Designing a minibinder for an ArsR family regulator

A glutamate lies at the edge of a helical patch rich in leucine and isoleucine, offering a negative charge beside a largely oily surface. The patch belongs to an ArsR family transcriptional regulator from Haloferacales, and our binder is a small protein of 64 residues. Every structure and outcome here is computed, with the modelled interface as the basis for judgment, and none is measured.

The target sequence, possibly a single domain of the protein: MSNPTTAQSDIGESLGHTLKDPAQSGILSVLIREAGYELNPSRICKQAGLDLETFYENIDELEESGLVQYTYIVGNGPVYEVDRSNLSSAIEALA

The starting binder: NSEEEYERALRILKIIEKEAEKVPEKYNSELLIALLELLMRDITDEEFRKEFEKRKKELLERFR

The predicted pose of the binder on its target:
């Protein structure tokens, strides 16, 4: 017997939390509107109206949930983008 | 198959509309609108895009 207490329901719960958190909602909204592009923290903050401290306080949770992914670019540091497949799955899990 | 993709988009749209009824106004409305706009990017049929744009306007009016 297997008890799938993870995966789908966890990412839906993560999106539900994000919807209630102003900073995370702002970050995710920027990345969704720029889907298809990778953005560095400075650009995300400028568009979201956040300072870098707030961004760094929140971005790890978004990445750990699977809603956001990053790539480290040598010479440029981390860039972030929304994971569209995981985002779609998270929305469906809210129901 | 475009029919399956349309049906999935409608399912997601209905979920977004339901969450819009639950969510406090300012921050959550921006994320919900962004999600709807992302859904619209996957829809190529112009009549379907017009329907989703109409629903986006209705959500914006609700959130003011």
């Amino acid at each position: 017997m297997s008890n799938p207490t993870t995966a789908q329901s966890d990412i839906g719960e993560s999106l539900g939390h994000t919807l209630k958190d102003p900073a995370q909602s702002g970050i995710l909204s920027v990345l969704i509107r720029e889907a298809g592009y990778e953005l560095n923290p400075s650009r995300i903050c400028k568009q979201a109206g956040l300072d870098l401290e707030t961004f760094y306080e929140n971005i790890d949770e978004l990445e750990e949930s699977g809603l956001v992914q990053y790539t480290y670019i040598v010479g440029n540091g981390p860039v972030y983008e929304v994971d569209r497949s995981n985002l779609s799955s998270a929305i469906e899990a809210l129901a | 198959n475009s029919e399956e993709e349309y049906e999935r988009a409608l399912r997601i749209l209905k979920i977004i509309e339901k969450e819009a009824e639950k969510v406090p106004e300012k921050y959550n409305s921006e994320l919900l609108i962004a999600l709807l706009e992302l859904l619209m990017r996957d829809i190529t049929d112009e009549e379907f895009r017009k329907e989703f744009e109409k629903r986006k306007k209705e959500l914006l009016e609700r959130f003011r």

That glutamate is the target's Glu92. At the start, the binder's first helix meets it with Arg8 and Arg11 and lies along the target's Ile91, Leu94 and Ala95. The second helix covers the target's Leu19, Leu28, Ile32 and Leu87 and reaches its Arg84. Each step alters the parent, meaning the best design so far, and is compared with it.

Step 1. Replacing serine 29 with alanine likely leaves complex formation unaffected. This binder loop position makes no lasting contact with the target in either form. Some contacts around the target's Ile32 and Ala35 slip away without evident cost, and the parent keeps its serine.

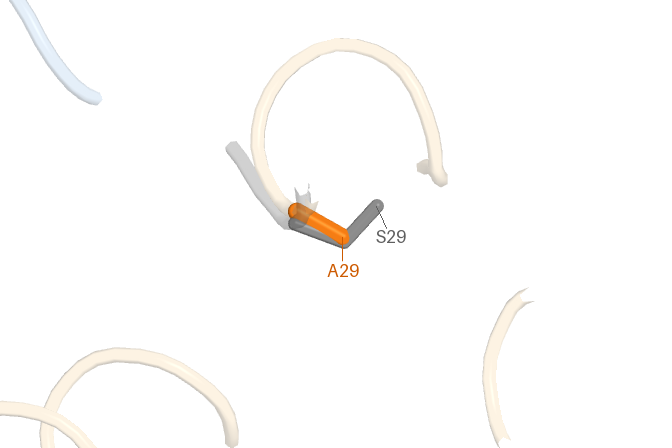
Serine 29 to alanine, with no target residue near enough to draw; close-ups show old side chains in gray, new ones in orange and target residues in blue. The close-ups each come from a single predicted structure, whose polar contacts are dashed; only those that persist from model to model count as bonds in the text.

Step 2. After leucine 31 becomes aspartate, the binder is predicted to show a large loss in affinity. Leu31, on the second helix, nestles among the target's Leu19, Ser25, Leu28 and Ser29. The variant cannot be placed reliably on the target, probably because burying a carboxylate there strips it of water with little in return. Leucine stays.

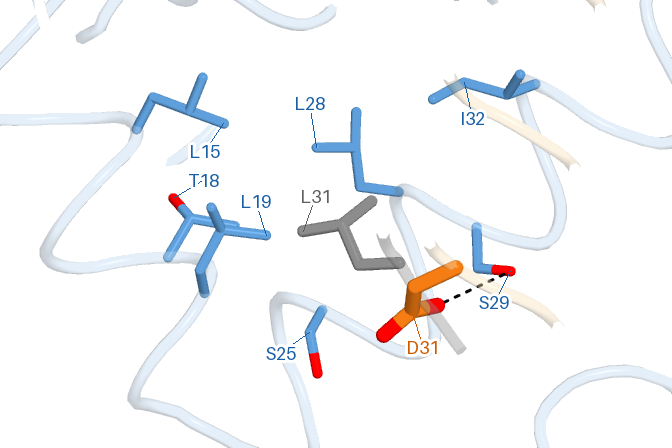
Leucine 31 to aspartate, near the target's Leu19, Ser25, Leu28 and Ser29.

Step 3. Once leucine 35 is changed to tyrosine, the modelled interaction strengthens. Leucine, midway along the second helix, touches the target's Ile32, Leu87 and Ile91. Tyrosine keeps Leu87 and Ile91, while the binder's Leu31 takes up contact with Ile32. The flat ring may cover this hydrophobic surface better. This variant becomes the parent.

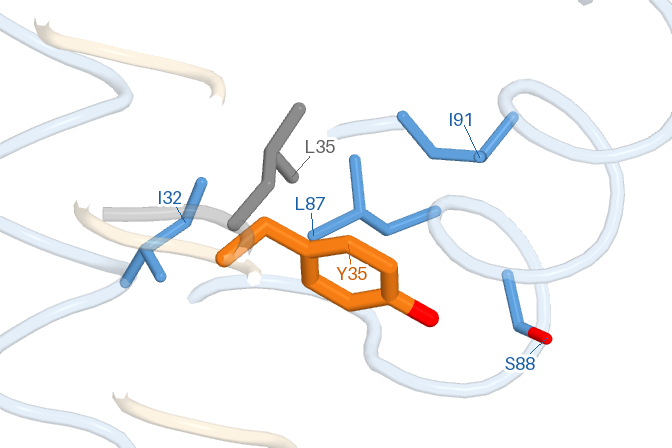
Leucine 35 to tyrosine, with the target's Ile32, Leu87, Ser88 and Ile91.

Step 4. Aspartate 42 to tyrosine is predicted to strongly disfavor binding. Asp42, at the end of the second helix, forms a salt bridge with the target's Arg84. With tyrosine, no dependable complex emerges. A bulky neutral ring seems a poor substitute for that charge pairing, and aspartate remains.

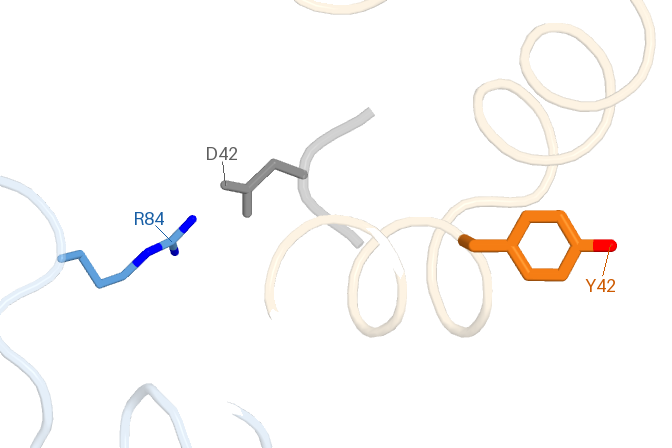
Aspartate 42 to tyrosine, overlaid on the parent's pose beside the target's Arg84.

Step 5. The variant combining isoleucine 15 to valine, glutamate 30 to aspartate and leucine 38 to methionine is expected to bind far worse, so it is dropped. In the parent, Ile15 rests against the target's Glu92 and Ala95, Glu30 grazes its Ser29, and Leu38 meets its Ile32, Ala35 and Arg84. The variant's placement is uncertain, and no single replacement can be blamed.

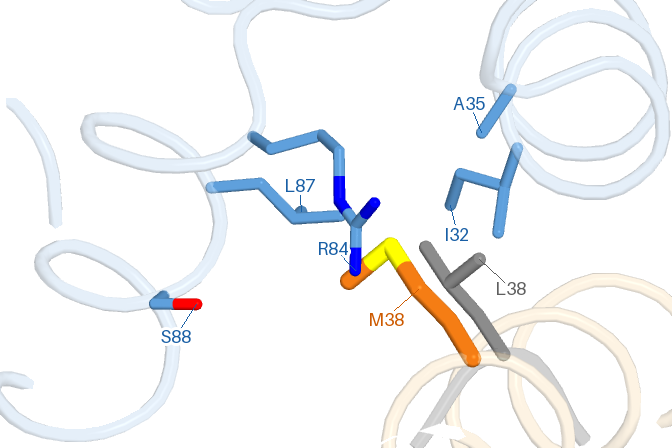
Leucine 38 to methionine, near the target's Ile32, Ala35 and Arg84.

Step 6. For isoleucine 16 to glutamate, tyrosine 27 to leucine and glutamate 30 to arginine together, the predicted outcome is a large loss. The parent's Ile16 brushes the target's Ile91, its loop residue Tyr27 leans on the target's Pro22, and its Glu30 skims the target's Ser29. No trustworthy arrangement is found for the variant. Altered charges or the missing ring could be responsible, and the parent stands.

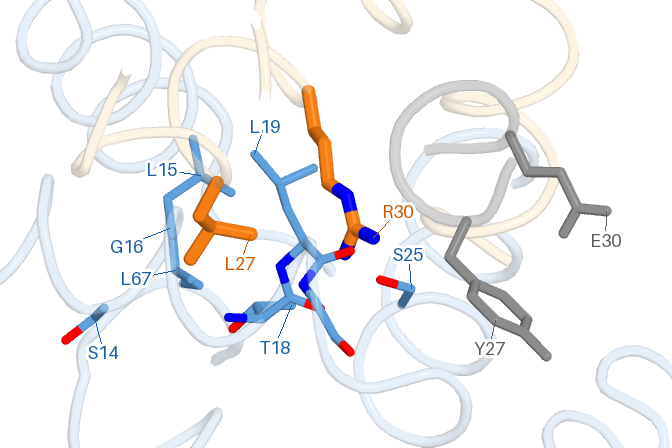
Tyrosine 27 to leucine and glutamate 30 to arginine, overlaid on the parent's pose near the target's Leu15, Thr18, Leu19 and Ser25.

Step 7. Tyrosine 27 to aspartate, on its own, likely disfavors complex formation by a wide margin. The ring that lay against the target's Pro22 gives way to a short, charged group, and the model no longer settles on a binding mode. This loop position appears to benefit from a broad, uncharged side chain, so tyrosine is retained.

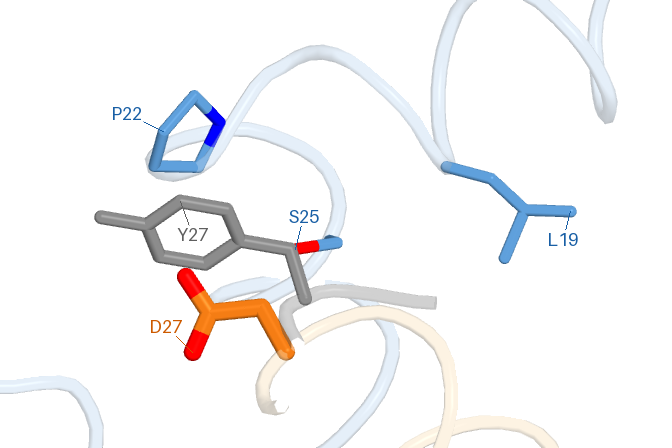
Tyrosine 27 to aspartate, with the target's Leu19, Pro22 and Ser25.

Step 8. After leucine 38 becomes isoleucine, the binder is expected to lose much of the parent's affinity. Leucine fits against the target's Ile32, Ala35 and Arg84, whereas its isomer yields no reliable complex. Isoleucine branches closer to the backbone, which suggests that shape matters more than greasiness at this spot on the second helix. The replacement is discarded.

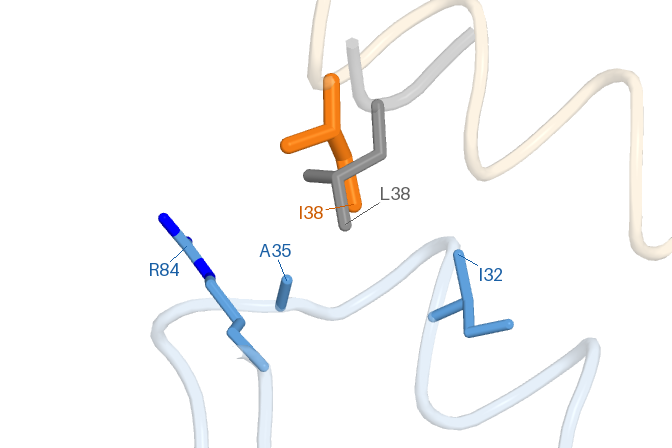
Leucine 38 to isoleucine, beside the target's Ile32, Ala35 and Arg84.

Step 9. Once tyrosine 35 is changed to tryptophan, the predicted interaction weakens. The larger ring keeps the target's Leu87 and Ile91 and also reaches its Leu15, Leu19 and Ile32. However, the binder's Ile12 and Ile15 lose touch with the target's Glu92, and its Leu31 with the target's Ile32. Tryptophan may be wedging its neighbors away. Tyrosine stays.

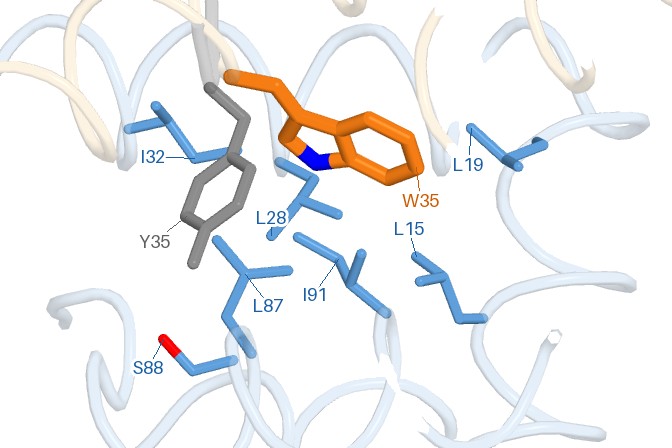
Tyrosine 35 to tryptophan, among the target's Leu15, Leu19, Ile32, Leu87 and Ile91.

Step 10. Asparagine 28 to phenylalanine heavily disfavors binding in the model. Asn28 sits in the loop between the binder's first and second helices, against the target's Leu19. Phenylalanine might seem a natural partner for leucine, yet the variant finds no convincing position. Crowding or a disturbed loop could explain this, and asparagine is kept.

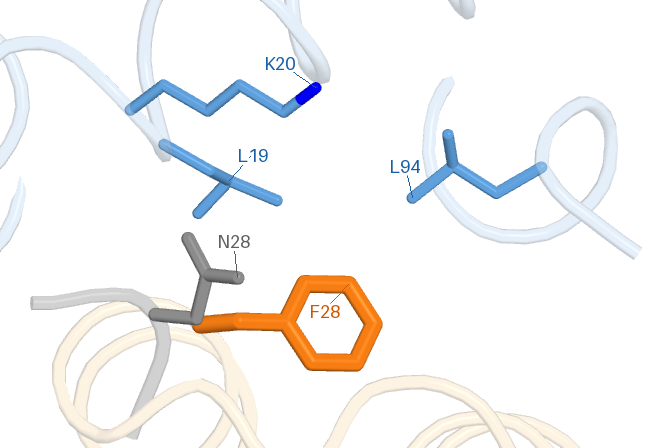
Asparagine 28 to phenylalanine, near the target's Leu19, Lys20 and Leu94.

Step 11. The isoleucine 12 to glutamine variant is predicted to bind far better, and it becomes the parent. Isoleucine, on the first helix, merely rests against the target's Glu92. Glutamine hydrogen bonds to Glu92 and to both the side chain and backbone of the target's Ser88, while lying against its Ile91. The amide apparently satisfies polar groups that a hydrocarbon could only cover.

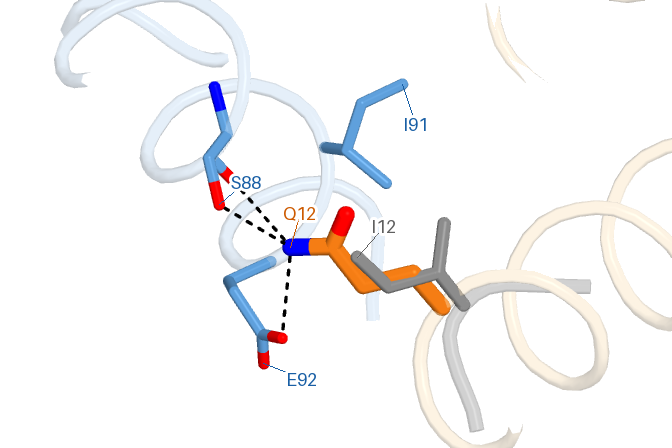
Isoleucine 12 to glutamine, with the target's Ser88, Ile91 and Glu92.

Step 12. For glutamine 12 to histidine, the computed outcome is a wash. Histidine preserves the hydrogen bond to the target's Glu92 and the contact with its Ile91, but touches its Ser88 without bonding to it. Either polar side chain seems to serve, and glutamine carries forward.

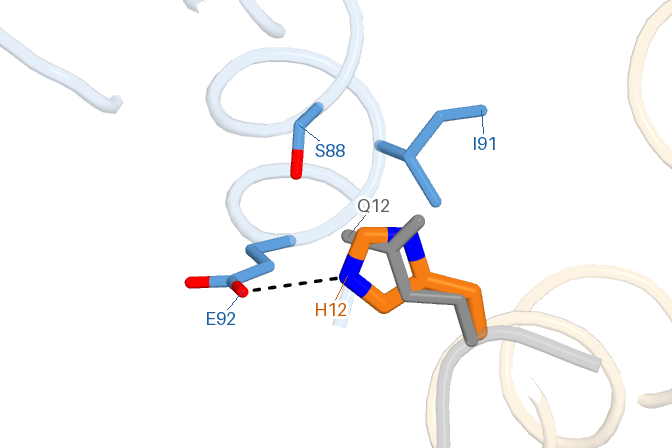
Glutamine 12 to histidine, beside the target's Ser88, Ile91 and Glu92.

Step 13. Glutamine 12 to methionine, isoleucine 15 to leucine and glutamate 30 to aspartate together likely disfavor complex formation strongly. Met12 touches the target's Ile91 but forfeits glutamine's hydrogen bonds. Leu15 trades the target's Glu92 and Ala95 for Ile91, and Asp30 loses the salt bridge that Glu30 now makes with the target's Arg33. A new hydrogen bond from the binder's Tyr35 to the target's Ser88 does not compensate. The other polar losses are plausible causes, though none is isolated, and the parent stands.

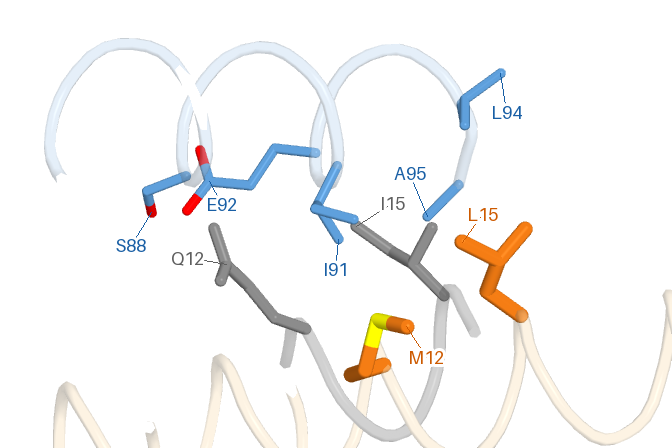
Glutamine 12 to methionine and isoleucine 15 to leucine, near the target's Ser88, Ile91, Glu92 and Ala95.

Step 14. After glutamate 30 to aspartate, leucine 32 to phenylalanine and leucine 38 to alanine, the binder is predicted to gain affinity. Asp30 swaps the salt bridge with the target's Arg33 for a backbone hydrogen bond. Phe32 meets the target's Leu19, as leucine did, and Ala38 only grazes the target's Ile32 and Arg84. The binder's Ala34 gains contact with the target's Ser29, so the second helix may sit more snugly. Credit cannot be divided, and all three replacements enter the parent.

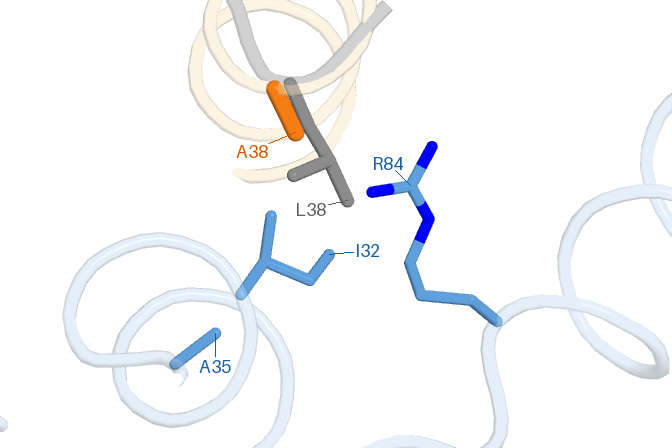
Leucine 38 to alanine, with the target's Ile32, Ala35 and Arg84.

Step 15. Once alanine 38 is changed to glutamine, the modelled interaction weakens. Glutamine makes fuller contact with the target's Ile32 and Arg84, but the binder's Ala34 lets go of the target's Ser29. As with isoleucine, filling this space with a differently shaped side chain may unsettle the helix. Alanine remains.

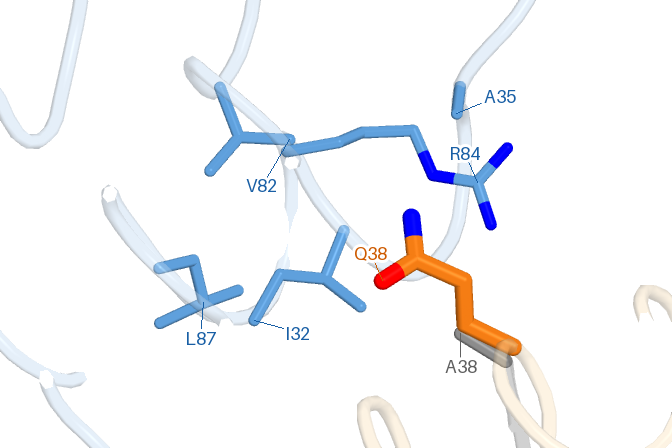
Alanine 38 to glutamine, near the target's Ile32, Ala35, Arg84 and Leu87.

Step 16. Combining asparagine 1 to serine, tyrosine 35 to leucine and isoleucine 43 to valine is predicted to sharply disfavor binding. Binder positions 1 and 43 stay clear of the target. Leu35 regains the target's Ile32 alongside Leu87 and Ile91, while the binder's Arg41 approaches the like-charged Arg84 of the target. Given step 3, losing tyrosine is the likeliest cause, though the others may contribute. The set is rejected.

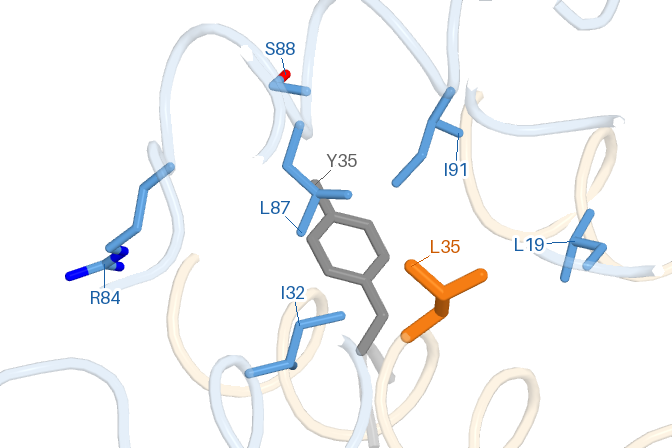
Tyrosine 35 to leucine, among the target's Leu19, Ile32, Leu87 and Ile91.

Step 17. The arginine 8 to lysine variant brings no predicted gain or loss. Although Arg8, on the first helix, began paired with the target's Glu92, it has no persistent target contact in this parent, and neither does lysine. The positive charge is conserved, and the parent keeps arginine.

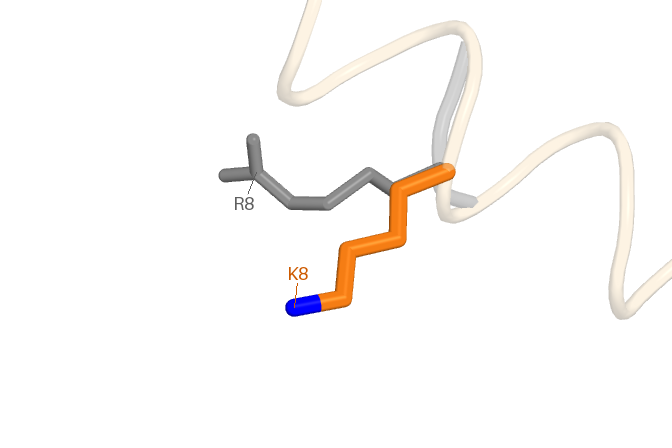
Arginine 8 to lysine, with no target residue close enough to draw.

Step 18. For arginine 8 to lysine, lysine 26 to proline and tyrosine 27 to aspartate together, the computed outcome is a large loss. Binder positions 8 and 26 lack stable target contacts before and after. Tyr27 now lies against the target's Leu19, which aspartate abandons. The binder shifts, pulling its Ile16 from the target's Ile91 and its Ala34 from the target's Ser29. Steps 7 and 17 point toward Asp27, although proline could also distort the loop. None is kept.

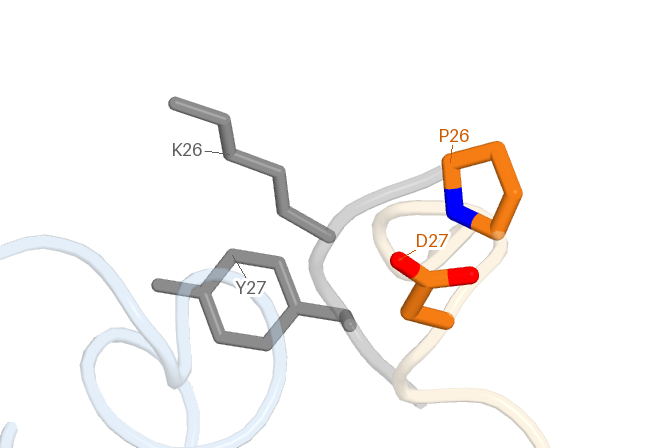
Tyrosine 27 to aspartate and lysine 26 to proline, with the parent overlaid on the variant's pose and no target residue near enough to draw.

Step 19. Valine 23 to isoleucine likely leaves complex formation unaffected. Neither side chain engages the target from this binder loop position, so the extra carbon has little to offer the interface. Valine stays.

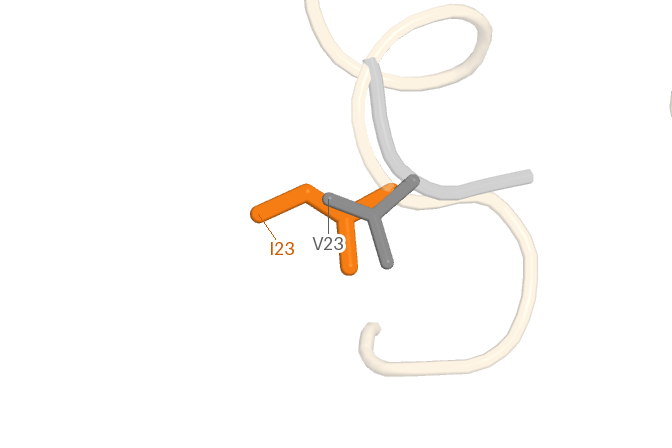
Valine 23 to isoleucine, with no target residue within drawing range.

The best design overall comes from step 14 and carries Gln12, Asp30, Phe32, Tyr35 and Ala38. Its interface is modelled with confidence, and it is predicted to bind far better than the starting design.

The final sequence: NSEEEYERALRQLKIIEKEAEKVPEKYNSDLFIAYLEALMRDITDEEFRKEFEKRKKELLERFR

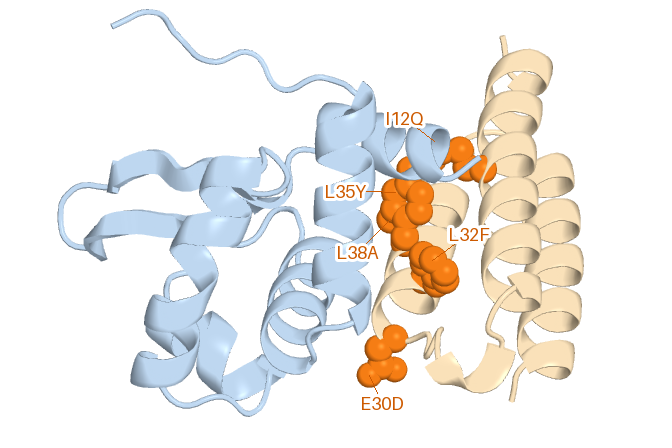
The whole final complex, with the target in pale blue, the binder in pale orange and side chains that differ from the start as orange spheres.

For this target, the predictions favor a well-fitted hydrophobic center with polar partners at its edges. In the center, they favor leucine at binder position 31 against the target's Leu19 and Leu28, and tyrosine at 35 against its Leu87 and Ile91. The binder's Tyr27 and Phe32 also cover the target's Leu19, while its Ile15 lies along the target's Ile91 and Ala95. At the edges, they favor glutamine or histidine at 12, facing the target's Ser88 and Glu92, and aspartate at 42, facing its Arg84. The binder's Arg11 adds a salt bridge to Glu92. Alanine suits position 38, though it arrives together with Asp30 and Phe32 and its own benefit is unproven.

The predictions argue against aspartate at binder positions 27 or 31, phenylalanine at 28, tryptophan at 35, isoleucine or glutamine at 38, and tyrosine at 42. They favor side chains that match the local chemistry while letting their neighbors stay seated on the target.